Researcher: The target is a YCII-related domain-containing protein from Actinomycetes: MFVVLLQYTAPESEIDAQLVDHYEWVTQHYDAGDFIAAGHRHPRSGAVIIARAMSRGRLDAILATDPFALHKLVRYEVIEFQALRTIPELAKYADPLTPAAHK

The starting nanobody, numbered sequentially along its chain, is: QLQLVESGGGLVQAGGSLRLSCTASGSVNLIGWFRQGPGKEREFVAYINLDSGSIYYADSVKGRFTISRDNAKNTLYLQMNSLKSEDTAVYYCAALSWSGGMIPVWGKGTRVTVSS

This is the structural model for those sequences.
């Protein structure tokens, strides 16, 4: 499982100009089963995406298509962790017994 | 759920004006206009961030287009002045609601044709 931290490196005006397209991209990856959760950071300085287990290369390819990446509006920090325990609603995302391939 | 209805498109000569309207069926946090010209990718035109009150325009329309809002009618307007043939497009209203899970909502679009 991944925690993807987005830090805004551009003015709010440039972020907001891409915000609809960014969340359309988020919706696409929700529907594809790649993303579990996403939202704004508090205080507003960026965003957080929770992604299911996959290869790091696949995650990087997905992030490269983010409108925020295409317009160079954010810096990404990617934290991979092993989801050894979750609440019942997230049990299908807990501890992949197979390590992420193609890192 | 949240719905957006645009109106006000039509045929106008270059140098003319049109006003587009977008009425939202519920609460929104960010709302604005996008457009797609023939054979082109969709592009940002203008938006208002209702949390901050900030209004932003694309460079290509700045000084010619003005956003305004009627809060009582939950309606966003785009006043388009000094229209050029390059402004010919389908204009879409789009919005985000933080309480709506950040899923973008789009109107069906209204066609604007600027003849020279």
């Amino acid at each position: 499982m991944f925690v993807v931290l987005l830090q805004y490196t551009a003015p709010e005006s440039e972020i907001d100009a891409q915000l609809v397209d960014h969340y359309e991209w988020v919706t696409q990856h929700y529907d594809a089963g790649d993303f579990i959760a996403a939202g704004h950071r508090h205080p507003r300085s960026g965003a957080v995406i929770i992604a299911r287990a996959m290869s790091r290369g696949r995650l990087d390819a997905i992030l490269a298509t983010d409108p925020f990446a295409l317009h160079k509006l954010v810096r990404y920090e990617v934290i991979e962790f092993q989801a050894l325990r979750t609440i019942p609603e997230l049990a299908k995302y807990a501890d992949p017994l197979t390590p992420a391939a193609h890192k | 759920q949240l719905q957006l209805v645009e109106s006000g498109g039509g045929l106008v000569q270059a140098g003319g004006s049109l006003r587009l309207s977008c009425t939202a069926s519920g609460s929104v946090n960010l709302i604005g206009w996008f457009r797609q010209g023939p054979g082109k990718e969709r592009e940002f035109v203008a938006y208002i961030n209702l949390d901050s009150g900030s209004i932003y325009y694309a460079d290509s329309v700045k000084g010619r287009f003005t956003i305004s809002r009627d809060n009582a009618k939950n309606t966003l307007y785009l006043q388009m002045n000094s229209l050029k043939s390059e402004d010919t497009a389908v204009y879409y209203c789009a919005a985000l609601s933080w309480s709506g899970g950040m899923i973008p909502v789009w109107g069906k679009g209204t066609r604007v044709t600027v003849s020279s």

Modeller: Every structure and effect discussed here comes from a computational prediction, not a measurement.

Researcher: Does predicted binding rise after the nanobody mutation L30I?

Modeller: No, it falls. Isoleucine meets target Asp16 and Leu19 as leucine does, but binder Trp98 loses contact with Leu19. Branching nearer the backbone may disturb the neighboring packing.

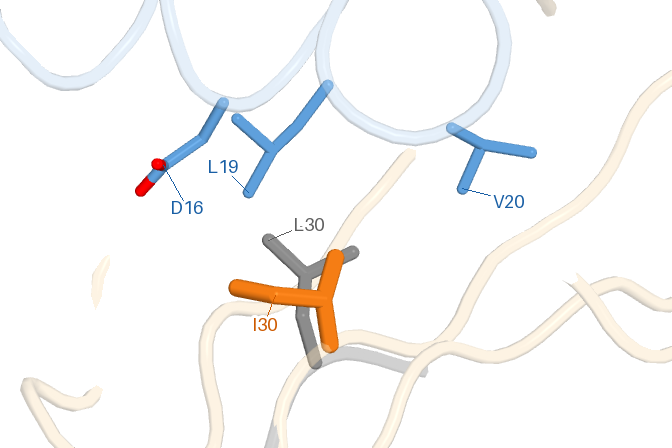
L30I is shown with the old side chain gray, the new one orange, and target Asp16, Leu19 and Val20 blue. In every panel, a dashed line is a polar contact in that particular model; the discussion ignores those that don't recur across predictions.

Researcher: True or false: Y47K+I103Y would favor binding.

Modeller: False; predicted binding drops sharply, and the nanobody cannot be placed reliably. Beforehand, binder Tyr47 hydrogen-bonds to the target's Ser13 backbone and rests against Asp16 and Ala17, while binder Ile103 grazes target Thr27. Either mutation could be responsible.

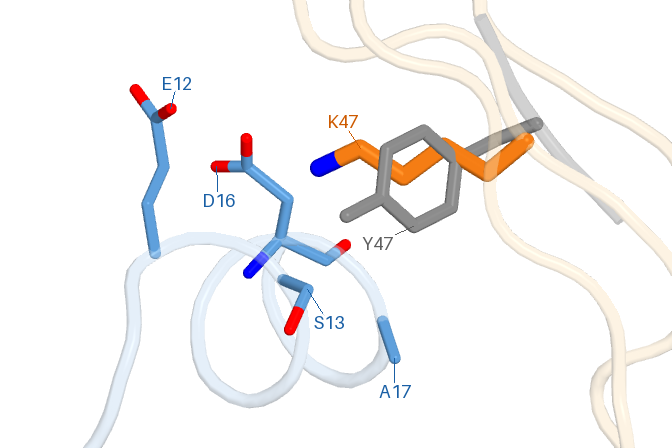
Y47K is overlaid on the earlier pose beside target Ser13, Asp16 and Ala17.

Researcher: Is M102G a favorable change?

Modeller: Yes, strongly favorable in the prediction, making this the best design so far. Methionine lies against target Tyr23 and His40; glycine only brushes Tyr23, but binder Trp98 now reaches that ring. Removing bulk may let the loop settle better.

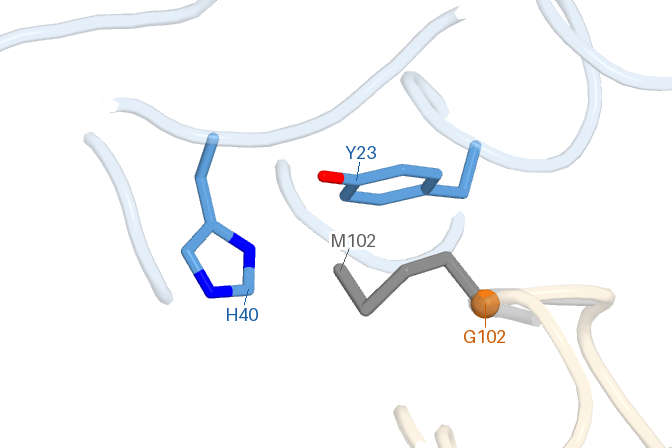
M102G appears with target Tyr23 and His40.

Researcher: Does binding rise with N49D+Y56H+P104F?

Modeller: No, it is predicted to fall steeply, with no dependable pose. The mutations alter binder Asn49's hydrogen-bonding amide beside target Asp16, the tyrosine against target Ser13 and Ala17, and the proline against target Val20, Tyr23 and Glu24. Charge repulsion at 49 and crowding at 104 are plausible, but neither is isolated.

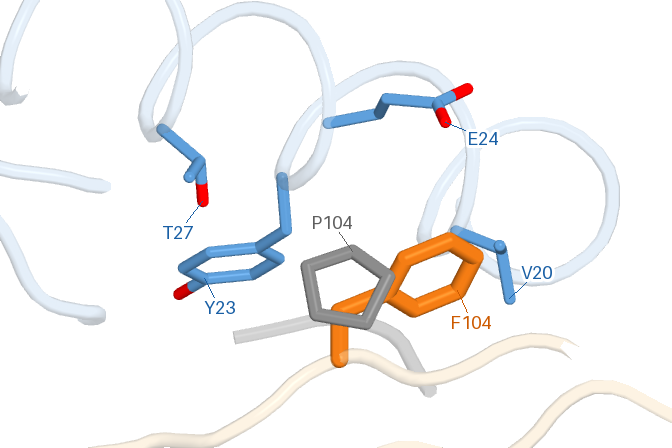
P104F is overlaid on the earlier pose beside target Val20, Tyr23 and Glu24.

Researcher: True or false: L30F+G102F would favor binding.

Modeller: False; computed binding weakens. Binder Phe30 adds target Val20 to its contacts, and binder Phe102 covers target Tyr23 and His40. However, binder Trp98 loses target Leu19 and Tyr23, suggesting the added rings compete with it.

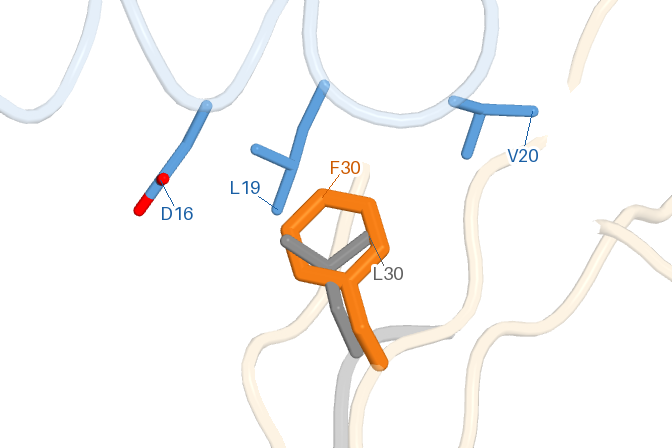
L30F appears with target Asp16, Leu19 and Val20.

Researcher: Could you say whether Y56V is favorable?

Modeller: It is predicted to be unfavorable. The shorter valine keeps tyrosine's contact with target Ser13 but no longer reaches Ala17, which may matter in this setting.

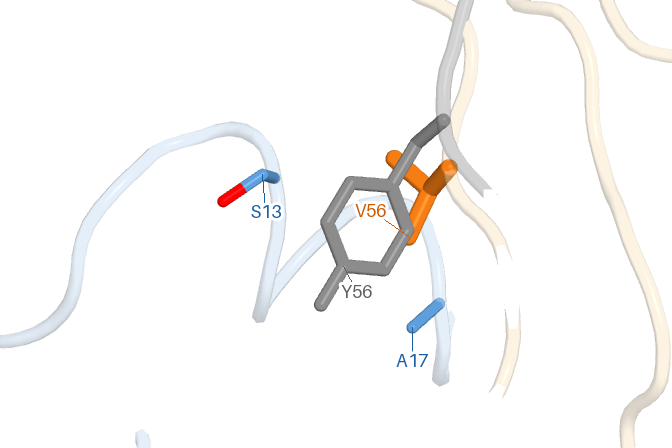
Y56V appears with target Ser13 and Ala17.

Researcher: Does binding rise after Y47N+L50G+Y56V?

Modeller: Yes, predicted binding rises, and all three mutations carry forward. Binder position 47 trades packing against target Asp16 and Ala17 for a hydrogen bond to Asp16's backbone. Position 50 has no lasting contact either way, and binder Val56 again meets only target Ser13. Since Y56V alone does worse, the gain seems to need one or both companions, perhaps through that hydrogen bond.

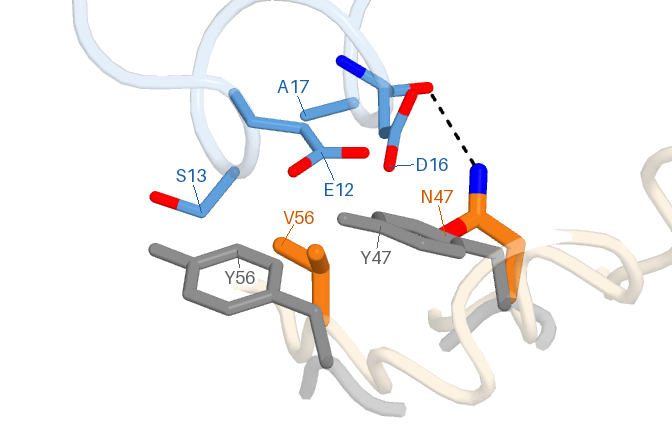
Y47N+Y56V appears with target Ser13, Asp16 and Ala17.

Researcher: True or false: S52D+G102L would improve on the best design so far.

Modeller: False; modelled binding is much weaker, and the pose moves. Where serine only skims target Glu12, binder Asp52 brings a like charge close. Binder Leu102 presses on target Tyr23 and Gly39, while binder Trp98 and Trp106 lose packing against target Tyr23 and Glu24, respectively. Repulsion and bulk may both contribute.

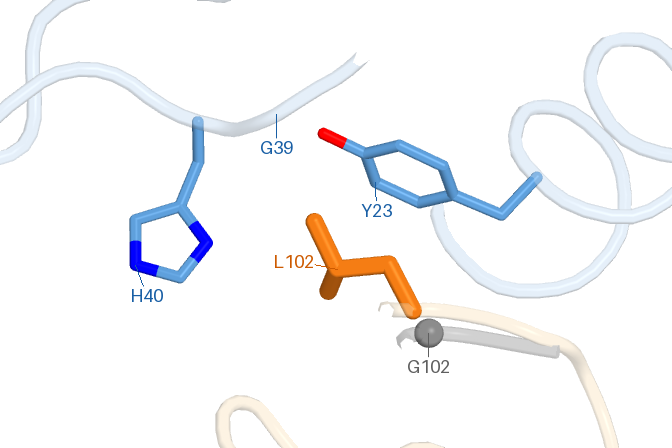
G102L appears with target Tyr23, Gly39 and His40.

Researcher: Is G100L+G102A a favorable change?

Modeller: Yes, it is predicted to be favorable, and both mutations stay. Binder Ala102 sits against target Tyr23, which glycine hardly reaches, so a methyl group may fill the space without crowding. Position 100 has no consistent target contact before or after, though an indirect contribution is possible.

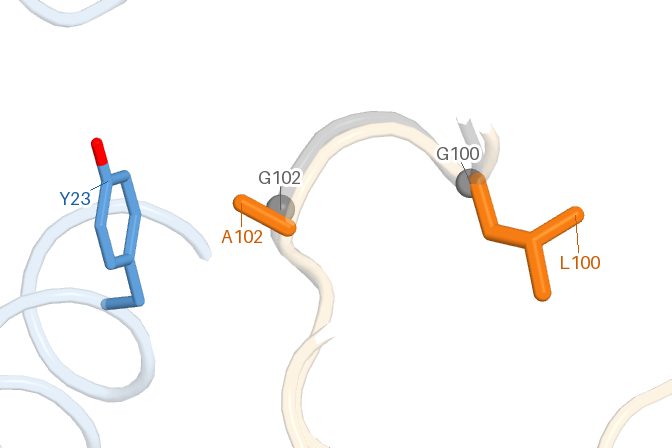
G100L+G102A appears with target Tyr23.

Researcher: Does binding rise with N47H?

Modeller: No, it falls sharply in the prediction. Histidine retains the hydrogen bond to target Asp16's backbone and even adds packing there, so the contacts do not explain the loss.

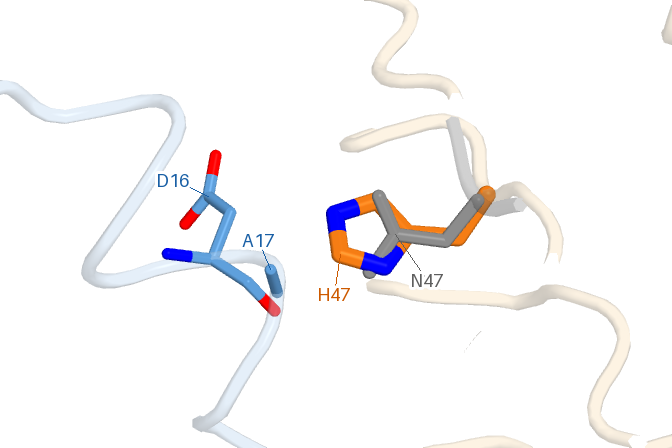
N47H appears with target Asp16 and Ala17.

Researcher: True or false: W98F would favor binding.

Modeller: False; it is expected to weaken binding. Phenylalanine still meets target Leu19 and His40, and binder Asn49 gains a hydrogen bond to target Glu12. The smaller ring may cover its patch less fully.

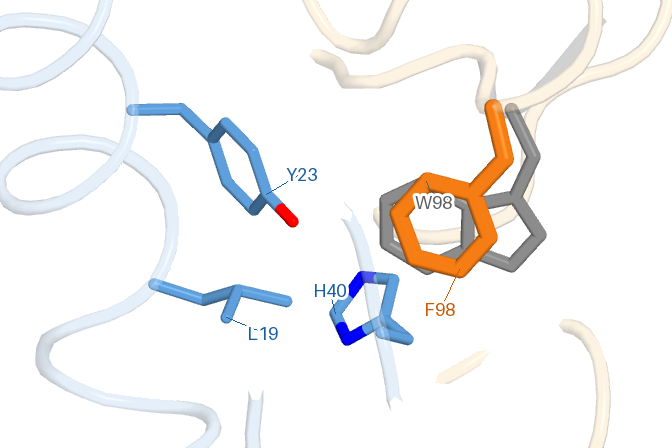
W98F appears with target Leu19, Tyr23 and His40.

Researcher: Would P104Y be favorable?

Modeller: No, the prediction is strongly unfavorable and offers no trustworthy placement. Binder Pro104 nestles against target Val20, Tyr23 and Glu24. A large aromatic probably fits this helical surface poorly, and it also gives up proline's backbone constraint.

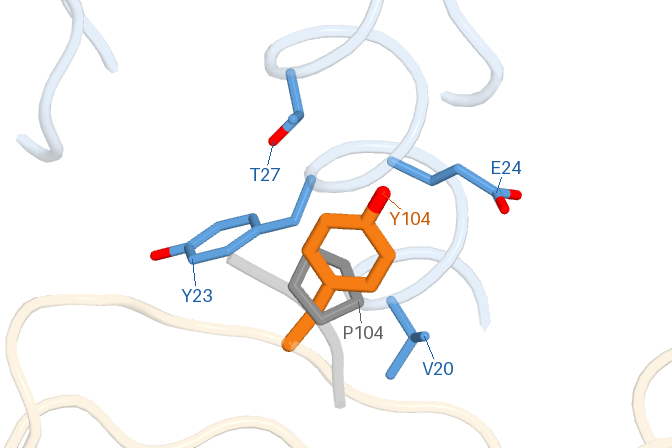
P104Y appears with target Val20, Tyr23 and Glu24.

Researcher: Does binding rise after N47K+N49H+P104W?

Modeller: No, computed binding falls heavily, leaving the pose uncertain. This variant replaces both asparagines that hydrogen-bond to target Asp16, along with the proline against the helix. The result fits an intolerance of aromatics at 104, without singling that mutation out.

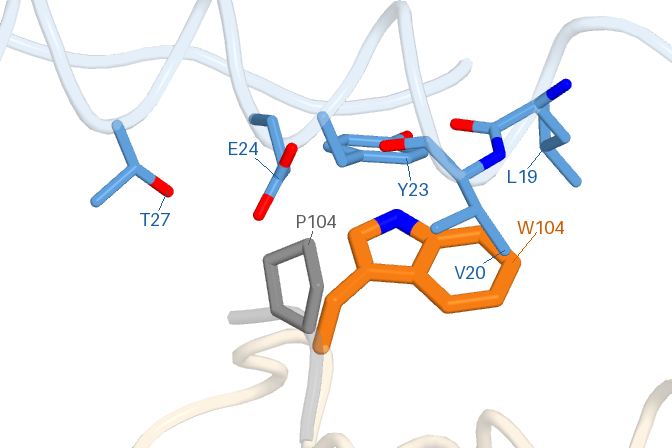
P104W is overlaid on the earlier pose beside target Val20, Tyr23 and Glu24.

Researcher: True or false: L96G would favor binding.

Modeller: False; predicted binding is far weaker, and no convincing pose emerges. Binder Leu96 spans target Leu19, Val20 and Tyr23. Glycine has no side chain to offer, probably leaving a gap over this hydrophobic patch.

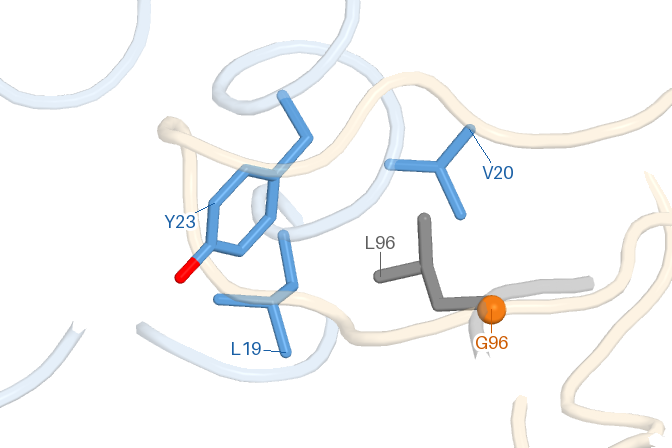
L96G is overlaid on the earlier pose beside target Leu19, Val20 and Tyr23.

Researcher: Is N47Y+V56Y+L100G favorable?

Modeller: No, it is predicted to be very unfavorable, with no reliable arrangement of the complex. It replaces the asparagine bonded to target Asp16, the valine against target Ser13 and a leucine without lasting contacts. All three restored residues are tolerated in earlier designs, so their effect apparently depends on the surrounding sequence; the contacts do not say how.

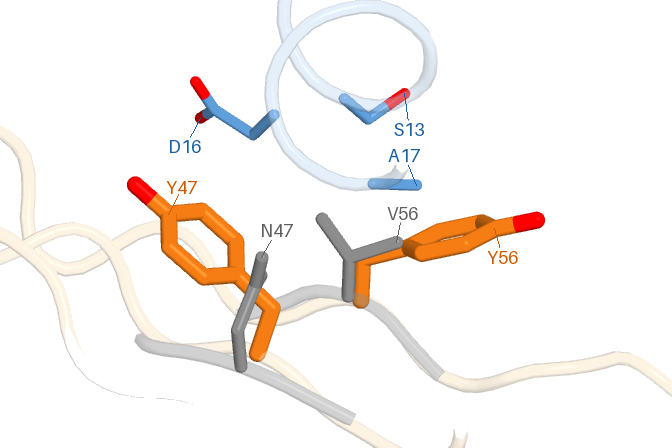
N47Y+V56Y is overlaid on the earlier pose beside target Ser13, Asp16 and Ala17.

Researcher: Does binding rise with L96F?

Modeller: No, modelled binding falls steeply, although phenylalanine still contacts target Leu19, Val20 and Tyr23. Together with the glycine variant, this suggests that the site needs leucine's size and shape as well as its hydrophobicity.

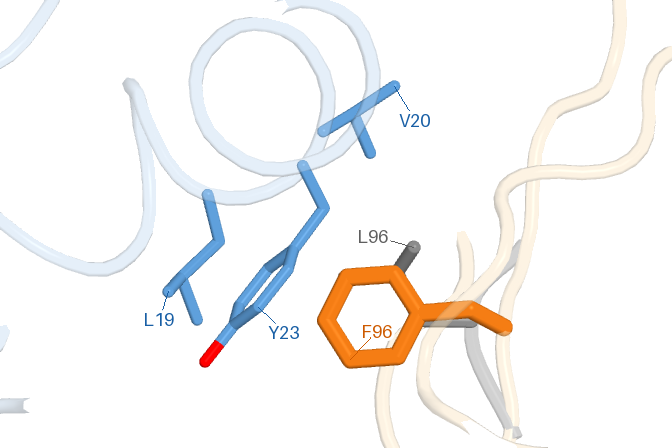
L96F appears with target Leu19, Val20 and Tyr23.

Researcher: True or false: W98S would favor binding.

Modeller: False; a large loss is predicted. Small, polar serine does not sustain tryptophan's contacts with target Leu19 and His40. Phenylalanine's milder penalty suggests that broad aromatic coverage matters here.

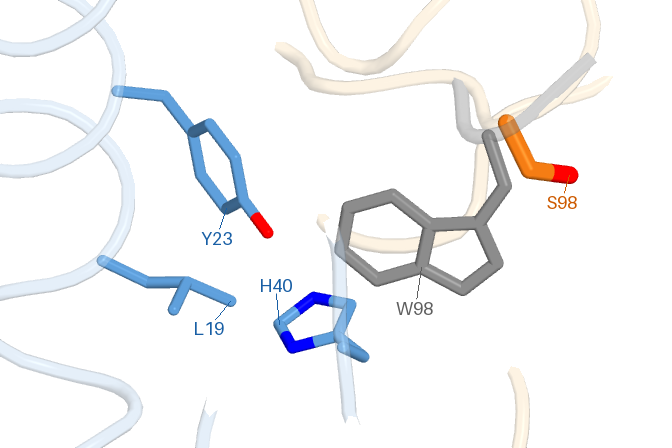
W98S appears with target Leu19, Tyr23 and His40.

Researcher: Which design is best overall?

Modeller: The one carrying Y47N+L50G+Y56V+G100L+M102A relative to the start. Its interface is confidently modelled and its predicted binding far better: QLQLVESGGGLVQAGGSLRLSCTASGSVNLIGWFRQGPGKEREFVANINGDSGSIVYADSVKGRFTISRDNAKNTLYLQMNSLKSEDTAVYYCAALSWSLGAIPVWGKGTRVTVSS

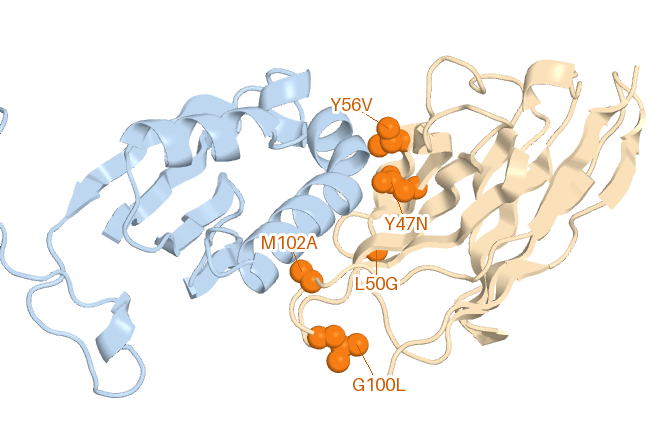
The final complex shows the target in pale blue and the binder in pale orange, with side chains that differ from the start as orange spheres.

Researcher: What does this target want from a binder?

Modeller: The predictions favor a closely fitted hydrophobic surface over target Leu19, Val20 and Tyr23. On the binder, that means leucine at 96, compact proline at 104, a broad tryptophan at 98 that also reaches target His40, and a small residue such as alanine at 102. Leucine is preferred to isoleucine at 30.

Beside that patch, the favored design hydrogen-bonds to target Asp16 through neutral asparagines at binder positions 47 and 49. Binder Arg42 forms salt bridges with target Asp21 and Glu24, and binder Phe34, Phe44 and Trp106 add aromatic packing, though no variant tests those four.

The predictions argue against aromatics at 96 or 104, cutting back the side chains at 96 or 98, and histidine at 47. Bulk at 102 also looks costly. Acidic residues near target Glu12 or Asp16 may be too, although that evidence comes only from combined mutations.